Designing a minibinder against Mini-ribonuclease 3

The surface our binder covers on Mini-ribonuclease 3, from a Clostridiales bacterium, is mostly helical. It offers a patch of alanines and valine, then a stretch where tyrosine, methionine and other nonpolar side chains lie among glutamates and arginines.

Target sequence: MSCKASAPALAYLGDAVITLFARRFLLSLGIENPAVCSEESLLFVTATAQSAAYENIKDTLTQKEADIYRLGRNAKLTTPKSSTPLEYHRATGFEAIFGYLDSIGDTARAKELFSLAYSGVMEYIRTRHMVSYEINEAL

Starting binder, 71 residues: DAAEFWLKIFIEAIKIMAEIFVKLYKKALEKGKDNEEAFEELYELLVEAIENPDEKSFRKFREKAREIARQ

Modelled complex:
């Protein structure tokens, strides 16, 4: 299916895609408590986190992905009363990339970019999970 | 900004790795085990993570620490 959605609509979809990937990752570590899962998810879904994650992939984007990013980033410039931080604009562009890839069914590329963008966060969470469950509990 | 976000993550990860090292070492002492070579390797991996902080260096430390914890 060709993508005809606006960049804000793609960012809306991308938010769900990123959240799904993050939750799958956390579940794969055995993090099943919803409150803990929600707290850990903040390292993936906040505007600050997504703006930082974009920096890890910005140079690996295809031209189309970069175009989608820019459209999403710039969409917030039309809101009537925003003191919206630059981070929100960058996060919107970042999310739009994932919305676009999902809308065209390119799950493999979406997973690849997710892994590149969040590899440091994922390793940090793996390490923290190890302290909390494997070392303190004397497995 | 992005640089500050990643620096904070890096610093917190190093603190956790140091905590893991100390806890494993204390546990080995309590059990009377001679794990000196394993802890020398773990220390070298901690230094590598401090000098070249990235997912790869953190993963190497974590995997070695897990190996020691399971002994």
């Amino acid at each position: 299916m060709s993508c005809k959605a606006s960049a804000p609509a793609l960012a809306y979809l991308g938010d769900a895609v990123i959240t799904l990937f993050a939750r799958r990752f956390l579940l794969s570590l055995g993090i099943e408590n919803p409150a803990v899962c929600s707290e850990e998810s903040l390292l993936f879904v906040t505007a600050t986190a997504q703006s930082a994650a974009y920096e890890n992939i910005k140079d690996t984007l295809t031209q189309k992905e970069a175009d989608i990013y820019r459209l999403g980033r710039n969409a917030k410039l039309t809101t009537p009363k925003s003191s919206t931080p630059l981070e929100y604009h960058r996060a919107t562009g970042f999310e739009a990339i994932f919305g676009y890839l999902d809308s065209i069914g390119d799950t493999a590329r979406a997973k690849e970019l997710f892994s590149l963008a969040y590899s440091g966060v994922m390793e940090y969470i793996r390490t923290r999970h190890m302290v909390s469950y494997e070392i303190n509990e004397a497995l | 900004d992005a640089a500050e976000f990643w620096l904070k993550i890096f610093i917190e990860a190093i603190k956790i790795m140091a905590e893991i090292f100390v806890k494993l070492y204390k546990k080995a002492l309590e059990k009377g085990k001679d794990n000196e070579e394993a802890f020398e390797e773990l220390y070298e991996l901690l230094v590598e993570a401090i000098e070249n902080p990235d997912e790869k260096s953190f993963r190497k430390f974590r995997e070695k620490a897990r190996e020691i914890a399971r002994q």

Binder helix 1 runs from target A52 past Y124 to I135, while binder helix 3 follows the target from S119 to E134. All structures here, and all verdicts on whether a change helps or harms binding, come from computation rather than measurement. Each candidate is made from the template, meaning the best design so far.

1. Q: Do F5→Y, I20→E, L24→R and E55→D together improve recognition of the target? A: No, predicted recognition worsens greatly. In the template, F5, I20 and L24 meet nonpolar target residues, and binder E55 rests against target S119. The candidate cannot be placed reliably. Adding polarity at greasy contacts may be the trouble, but we cannot single out one mutation.

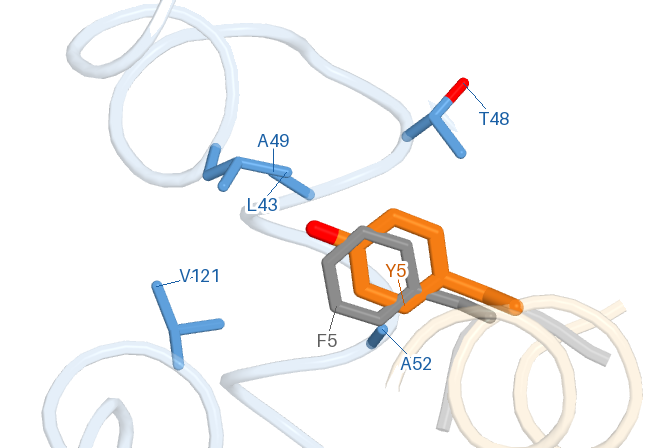
F5→Y beside target A49, A52 and V121, with the old side chain gray, the new one orange and target residues blue. Each close-up shows one of several predicted models, with close polar atoms joined by dashes; the text counts only contacts that most of the models share.

2. Q: May I ask whether I20→V is bad news for binding? A: Yes, the prediction is bad news. I20, on helix 1, touches target V131. The smaller valine keeps that contact and adds target M130, while binder F5 reaches target L43, so the contacts do not explain the decline.

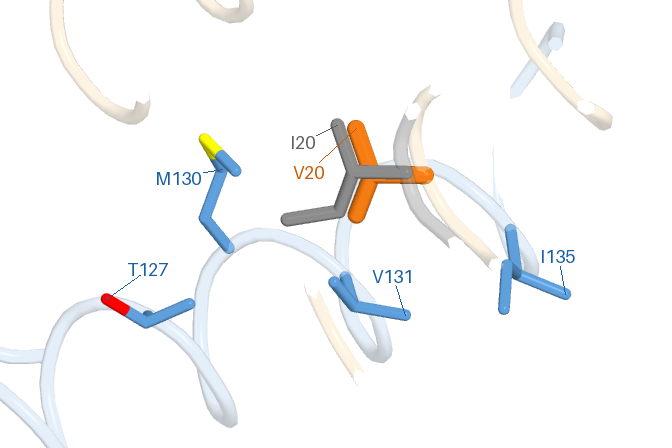
I20→V with target T127, M130, V131 and I135.

3. Q: Briefly, what is the expected effect of A2→V, L24→I, F58→L and R62→K? A: They are expected to diminish binding sharply. The original residues touch target A52, E55, I135, E123 and R126, and the candidate has no dependable bound arrangement. Each swap preserves chemical class, which suggests that shape matters somewhere among them.

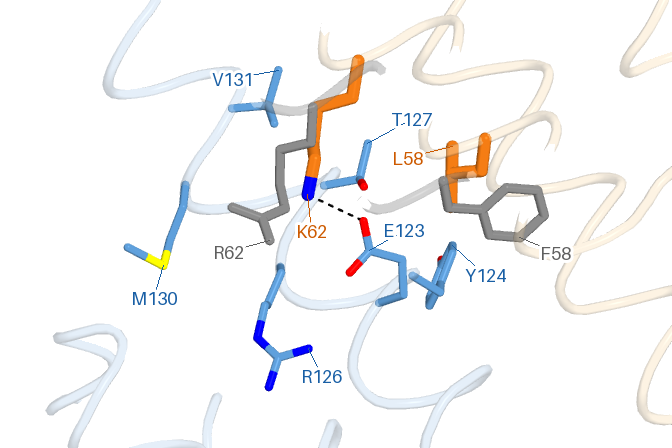
R62→K and F58→L near target E123, R126 and T127.

4. Q: Does I20→P confer better recognition? A: No, modelled recognition is far worse. Where isoleucine lay against target V131, we now have no trustworthy docking to inspect. Proline lacks the backbone NH that a helix uses for hydrogen bonding, so it probably disturbs helix 1.

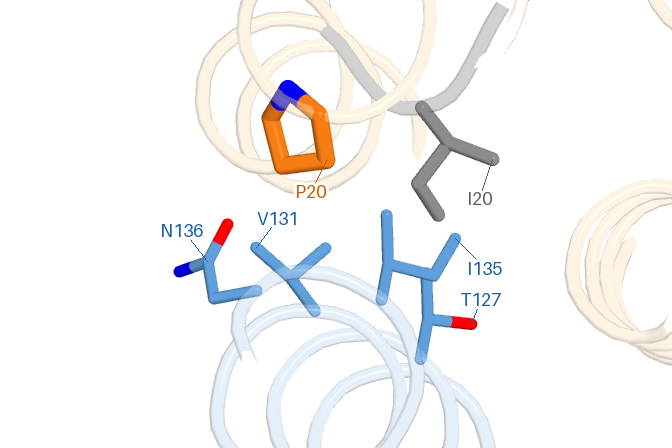
I20→P laid onto the template's pose, near target V131 and I135.

5. Q: Are I16→P, I20→F, E55→D and A65→E bad news for the binder? A: Yes, very bad news for predicted binding. The template uses these positions to meet target Y124, V131, S119 and M130, among others, but the candidate's placement is uncertain. A proline within helix 1 is a suspect, though any of the four could contribute.

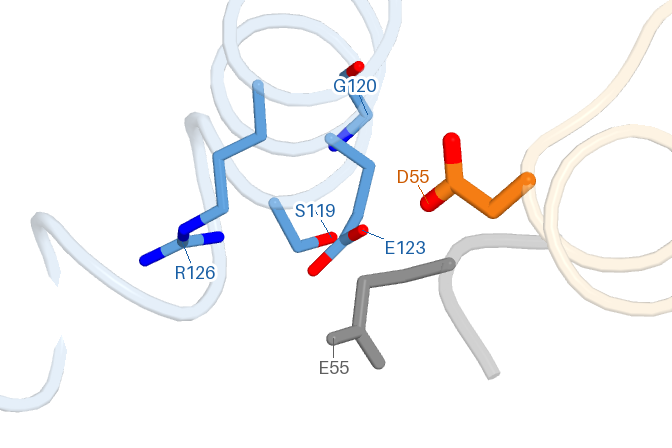
E55→D with target S119, G120, E123 and R126.

6. Q: What should we expect from A2→M? A: Binding is expected to diminish. At the start of helix 1, methionine touches target A52 and E55 as alanine does. Binder F5 gains target L43 and T48, but W6 loses its hydrogen bond to the target A52 backbone and its contact with target N56, and I16 leaves target Y124. The extra bulk may shift the helix.

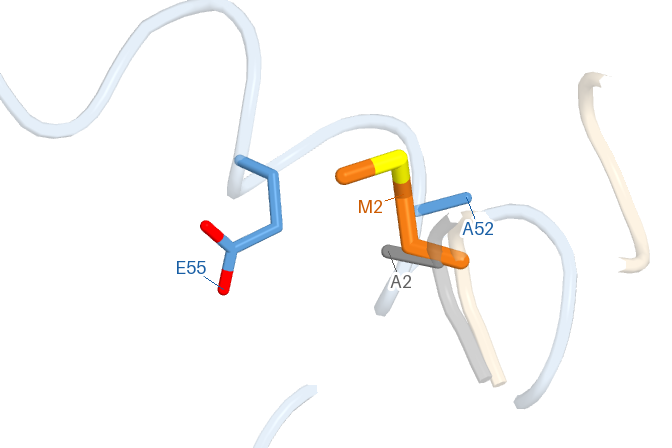
A2→M beside target A52 and E55.

7. Q: Is the target recognized better with R62→H? A: No, computed recognition falls steeply. R62, on helix 3, forms a salt bridge with target E123 and lies against target R126. With histidine, no convincing complex emerges. Shorter and mostly uncharged, it probably cannot sustain that bridge.

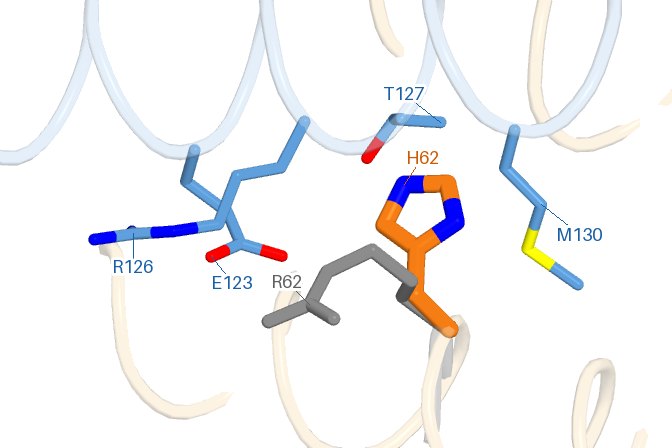
R62→H laid onto the template's pose, near target E123 and R126.

8. Q: Would you call E12→V bad news for binding? A: Yes, it is predicted to be very bad news. E12, on helix 1, leans on target Y124, and the valine candidate cannot be positioned with confidence. Valine's shorter reach or weaker taste for helices might be responsible, but the old contact alone does not explain so large a loss.

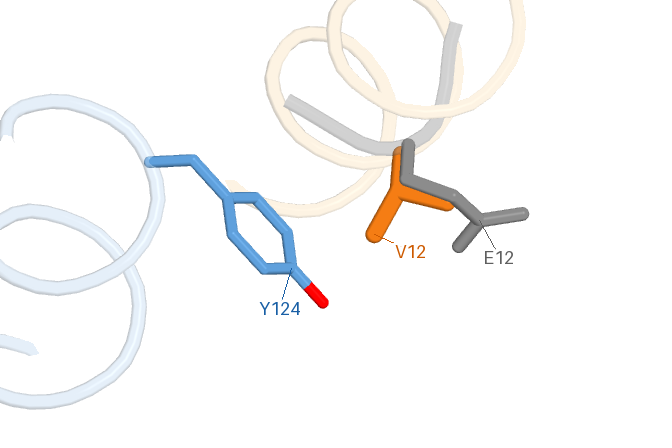
E12→V beside target Y124.

9. Q: A short answer, please: what does F5→K do to binding? A: It is expected to weaken it greatly. The F5 ring, on helix 1, sits among target A49, A52 and V121, whereas the lysine candidate finds no clear seat. This nonpolar patch presumably offers nothing to repay the cost of burying a charge.

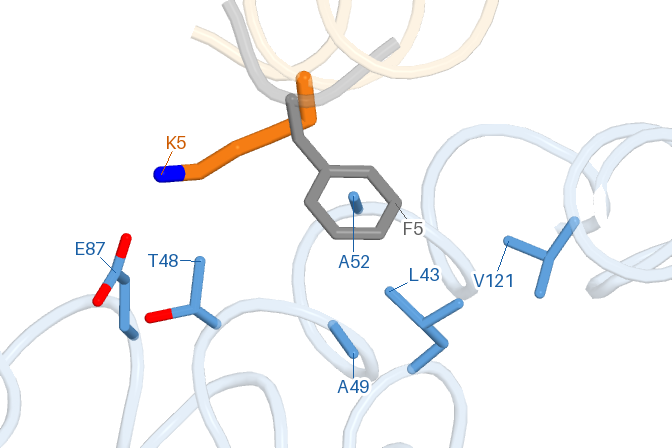
F5→K with target A49, A52, E87 and V121.

10. Q: Does A65→E improve recognition? A: No, predicted recognition is much poorer. A65, on helix 3, fits against target M130, and with glutamate the binding geometry becomes uncertain. A larger, negative side chain may crowd the methionine or repel nearby target E134. The starting design is still our template.

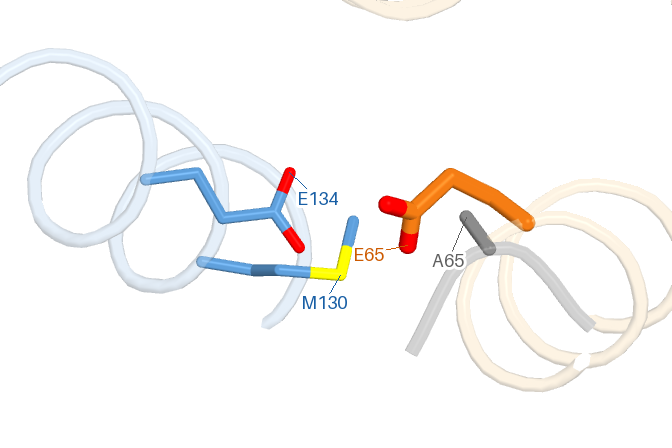
A65→E near target M130 and E134.

11. Q: May I ask whether E55→P is bad news? A: No, it is very good news for predicted binding, and this candidate becomes the template. Binder E55 touches target S119 but sits near the like charge of target E123. Proline keeps the contact without the charge, and binder R59 gains a salt bridge to target E123. Relief of repulsion is a likely reason. Proline may also suit this early position in helix 3, since a helix's first turn needs no backbone NH for its own hydrogen bonds.

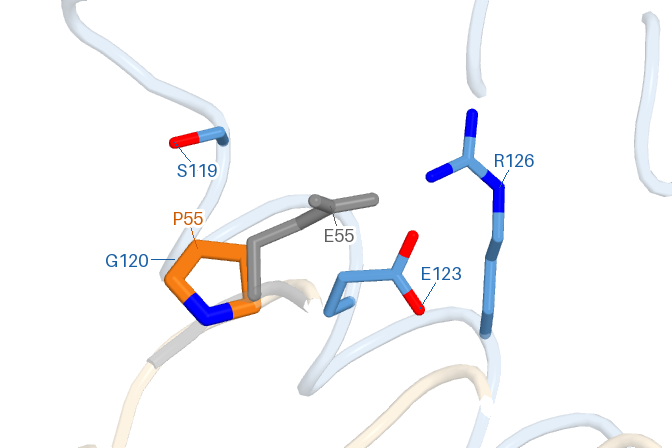
E55→P with target S119, G120, E123 and R126.

12. Q: What effect do you expect from F58→K? A: It is expected to diminish binding. F58, on helix 3, presses against target E123, which lysine only grazes. Binder R62 gains target T127, but P55 and R59 lose their packing against target S119 and E123. An opposite charge seems a poor substitute for nonpolar bulk here.

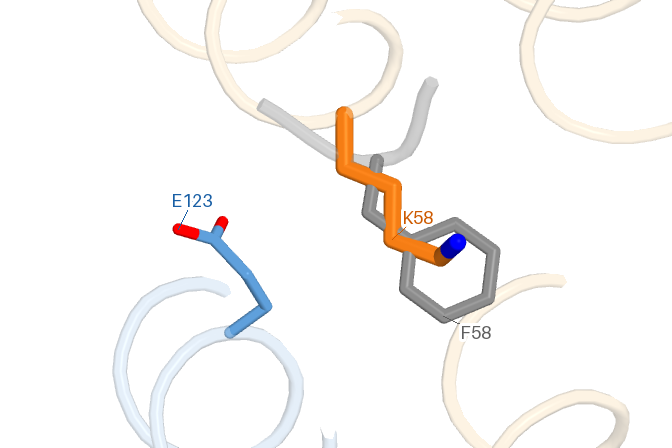
F58→K beside target E123.

13. Q: Do A2→K, I9→K, K23→L and F58→L confer improved recognition? A: No, modelled recognition worsens severely. K2 keeps target E55 but loses A52, and L23 gives up the hydrogen bond to target N136, only brushing V131 and I135. K9 and L58 still meet target Y124 and E123. Despite some gains elsewhere, F5 loses target V121 and W6 its hydrogen bond to target A52. We cannot apportion the blame.

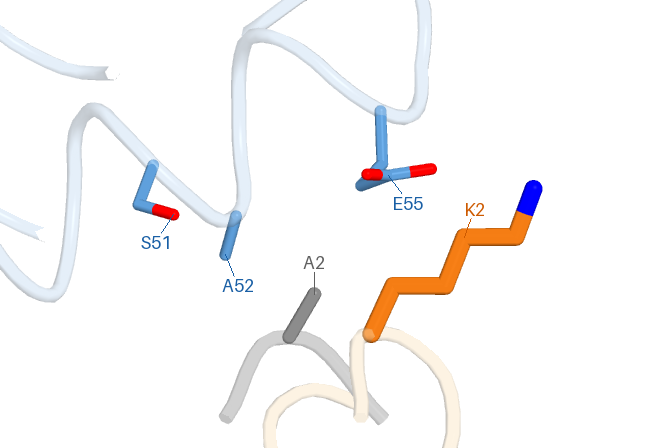
A2→K near target S51, A52 and E55.

14. Q: Is I9→Y bad news for binding? A: Yes, the computed news is very bad. On helix 1, tyrosine keeps isoleucine's contact with target Y124 and adds target L43 and V121. Over on helix 3, however, R59 loses both its packing and its salt bridge with target E123. The larger ring may win local contacts by displacing the rest of the binder.

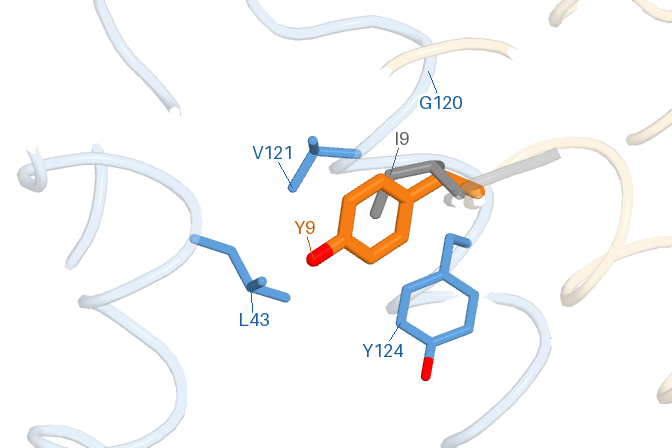
I9→Y among target L43, G120, V121 and Y124.

15. Q: Briefly, what is the expected effect of I16→K? A: It is expected to enhance binding, and K16 joins P55 in the template. In the middle of helix 1, isoleucine touches target Y124, T127 and R128, while lysine lies along target R128 and V131. Binder A13, E19 and I20 gain target Y124, V131 and M130, respectively. The helix appears to settle more favorably, even though K23's hydrogen bond and R59's salt bridge are lost.

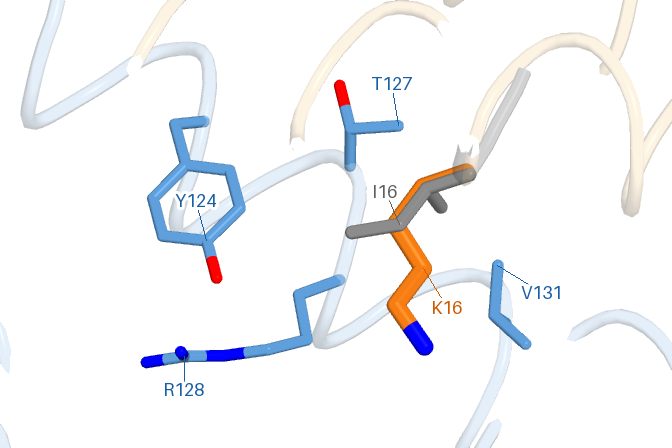
I16→K with target Y124, T127, R128 and V131.

16. Q: Does R59→H help the binder recognize its target? A: No, predicted recognition drops sharply. R59, on helix 3, rests against target E123, while histidine makes no lasting contact. Far away, K23 regains its hydrogen bond, but K27 and K31 lose theirs to the backbone of target N136 and L139. Arginine's reach and charge probably matter even without a salt bridge.

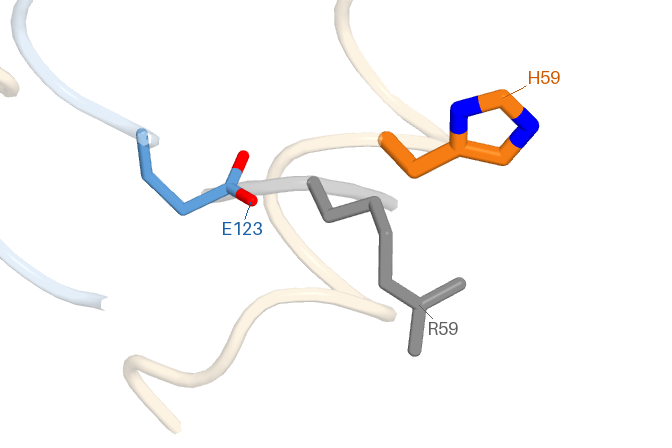
R59→H beside target E123.

17. Q: Would you say F10→Y, A18→K, K23→R and F58→I are bad news? A: No, they are good news for predicted binding, and all four are kept. Y10 settles against target G120, which phenylalanine only skims. R23 retains target I135 and adds hydrogen bonds to target N136 and the V131 backbone. I58 still meets target E123, and position 18 has no stable target contact before or after. Binder I9 also gains target V121, and R59 recovers its salt bridge. Arginine's extra hydrogen bond donors offer a tempting explanation, but the credit belongs to the group.

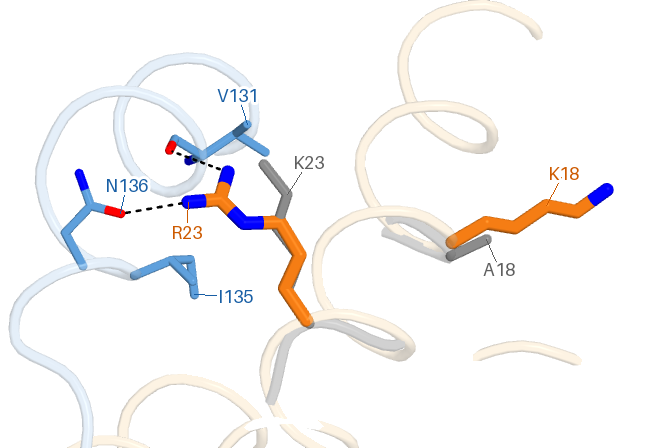
K23→R and A18→K, shown with target V131, I135 and N136.

Candidate 17 is the best design overall. It carries F10→Y, I16→K, A18→K, K23→R, E55→P and F58→I, has a confidently modelled interface, and is predicted to bind far better than the start.

Final sequence: DAAEFWLKIYIEAIKKMKEIFVRLYKKALEKGKDNEEAFEELYELLVEAIENPDPKSIRKFREKAREIARQ

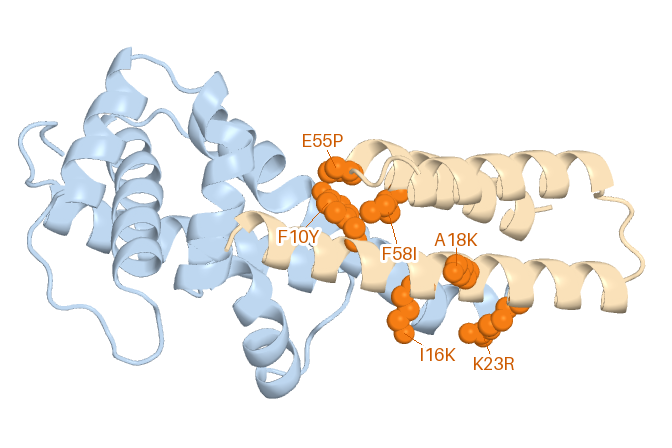
The whole final complex, with the target pale blue, the binder pale orange and side chains that differ from the start as orange spheres.

So what does this target want from a binder? Along helix 1, the predictions favor a small residue at position 2 and nonpolar side chains of fitting size: F5 and W6 at the patch around target A52 and V121, I9 against target Y124, and I20 against target V131. They also favor long, charged side chains at positions 12 and 16, glutamate and lysine respectively. A hydrogen bond donor at position 23 appears to suit target N136, though that evidence comes only from combined mutations.

Along helix 3, the predictions center on target E123. They favor uncharged proline at binder position 55, nonpolar bulk at 58 and arginines at 59 and 62, with a small alanine at 65 facing target M130. They argue against proline within helix 1, lysine at 5 or 58, glutamate at 55 or 65, and histidine in place of either arginine. Extra bulk at 2 or 9 is also disfavored, since added contacts in one place can come with losses elsewhere in the interface.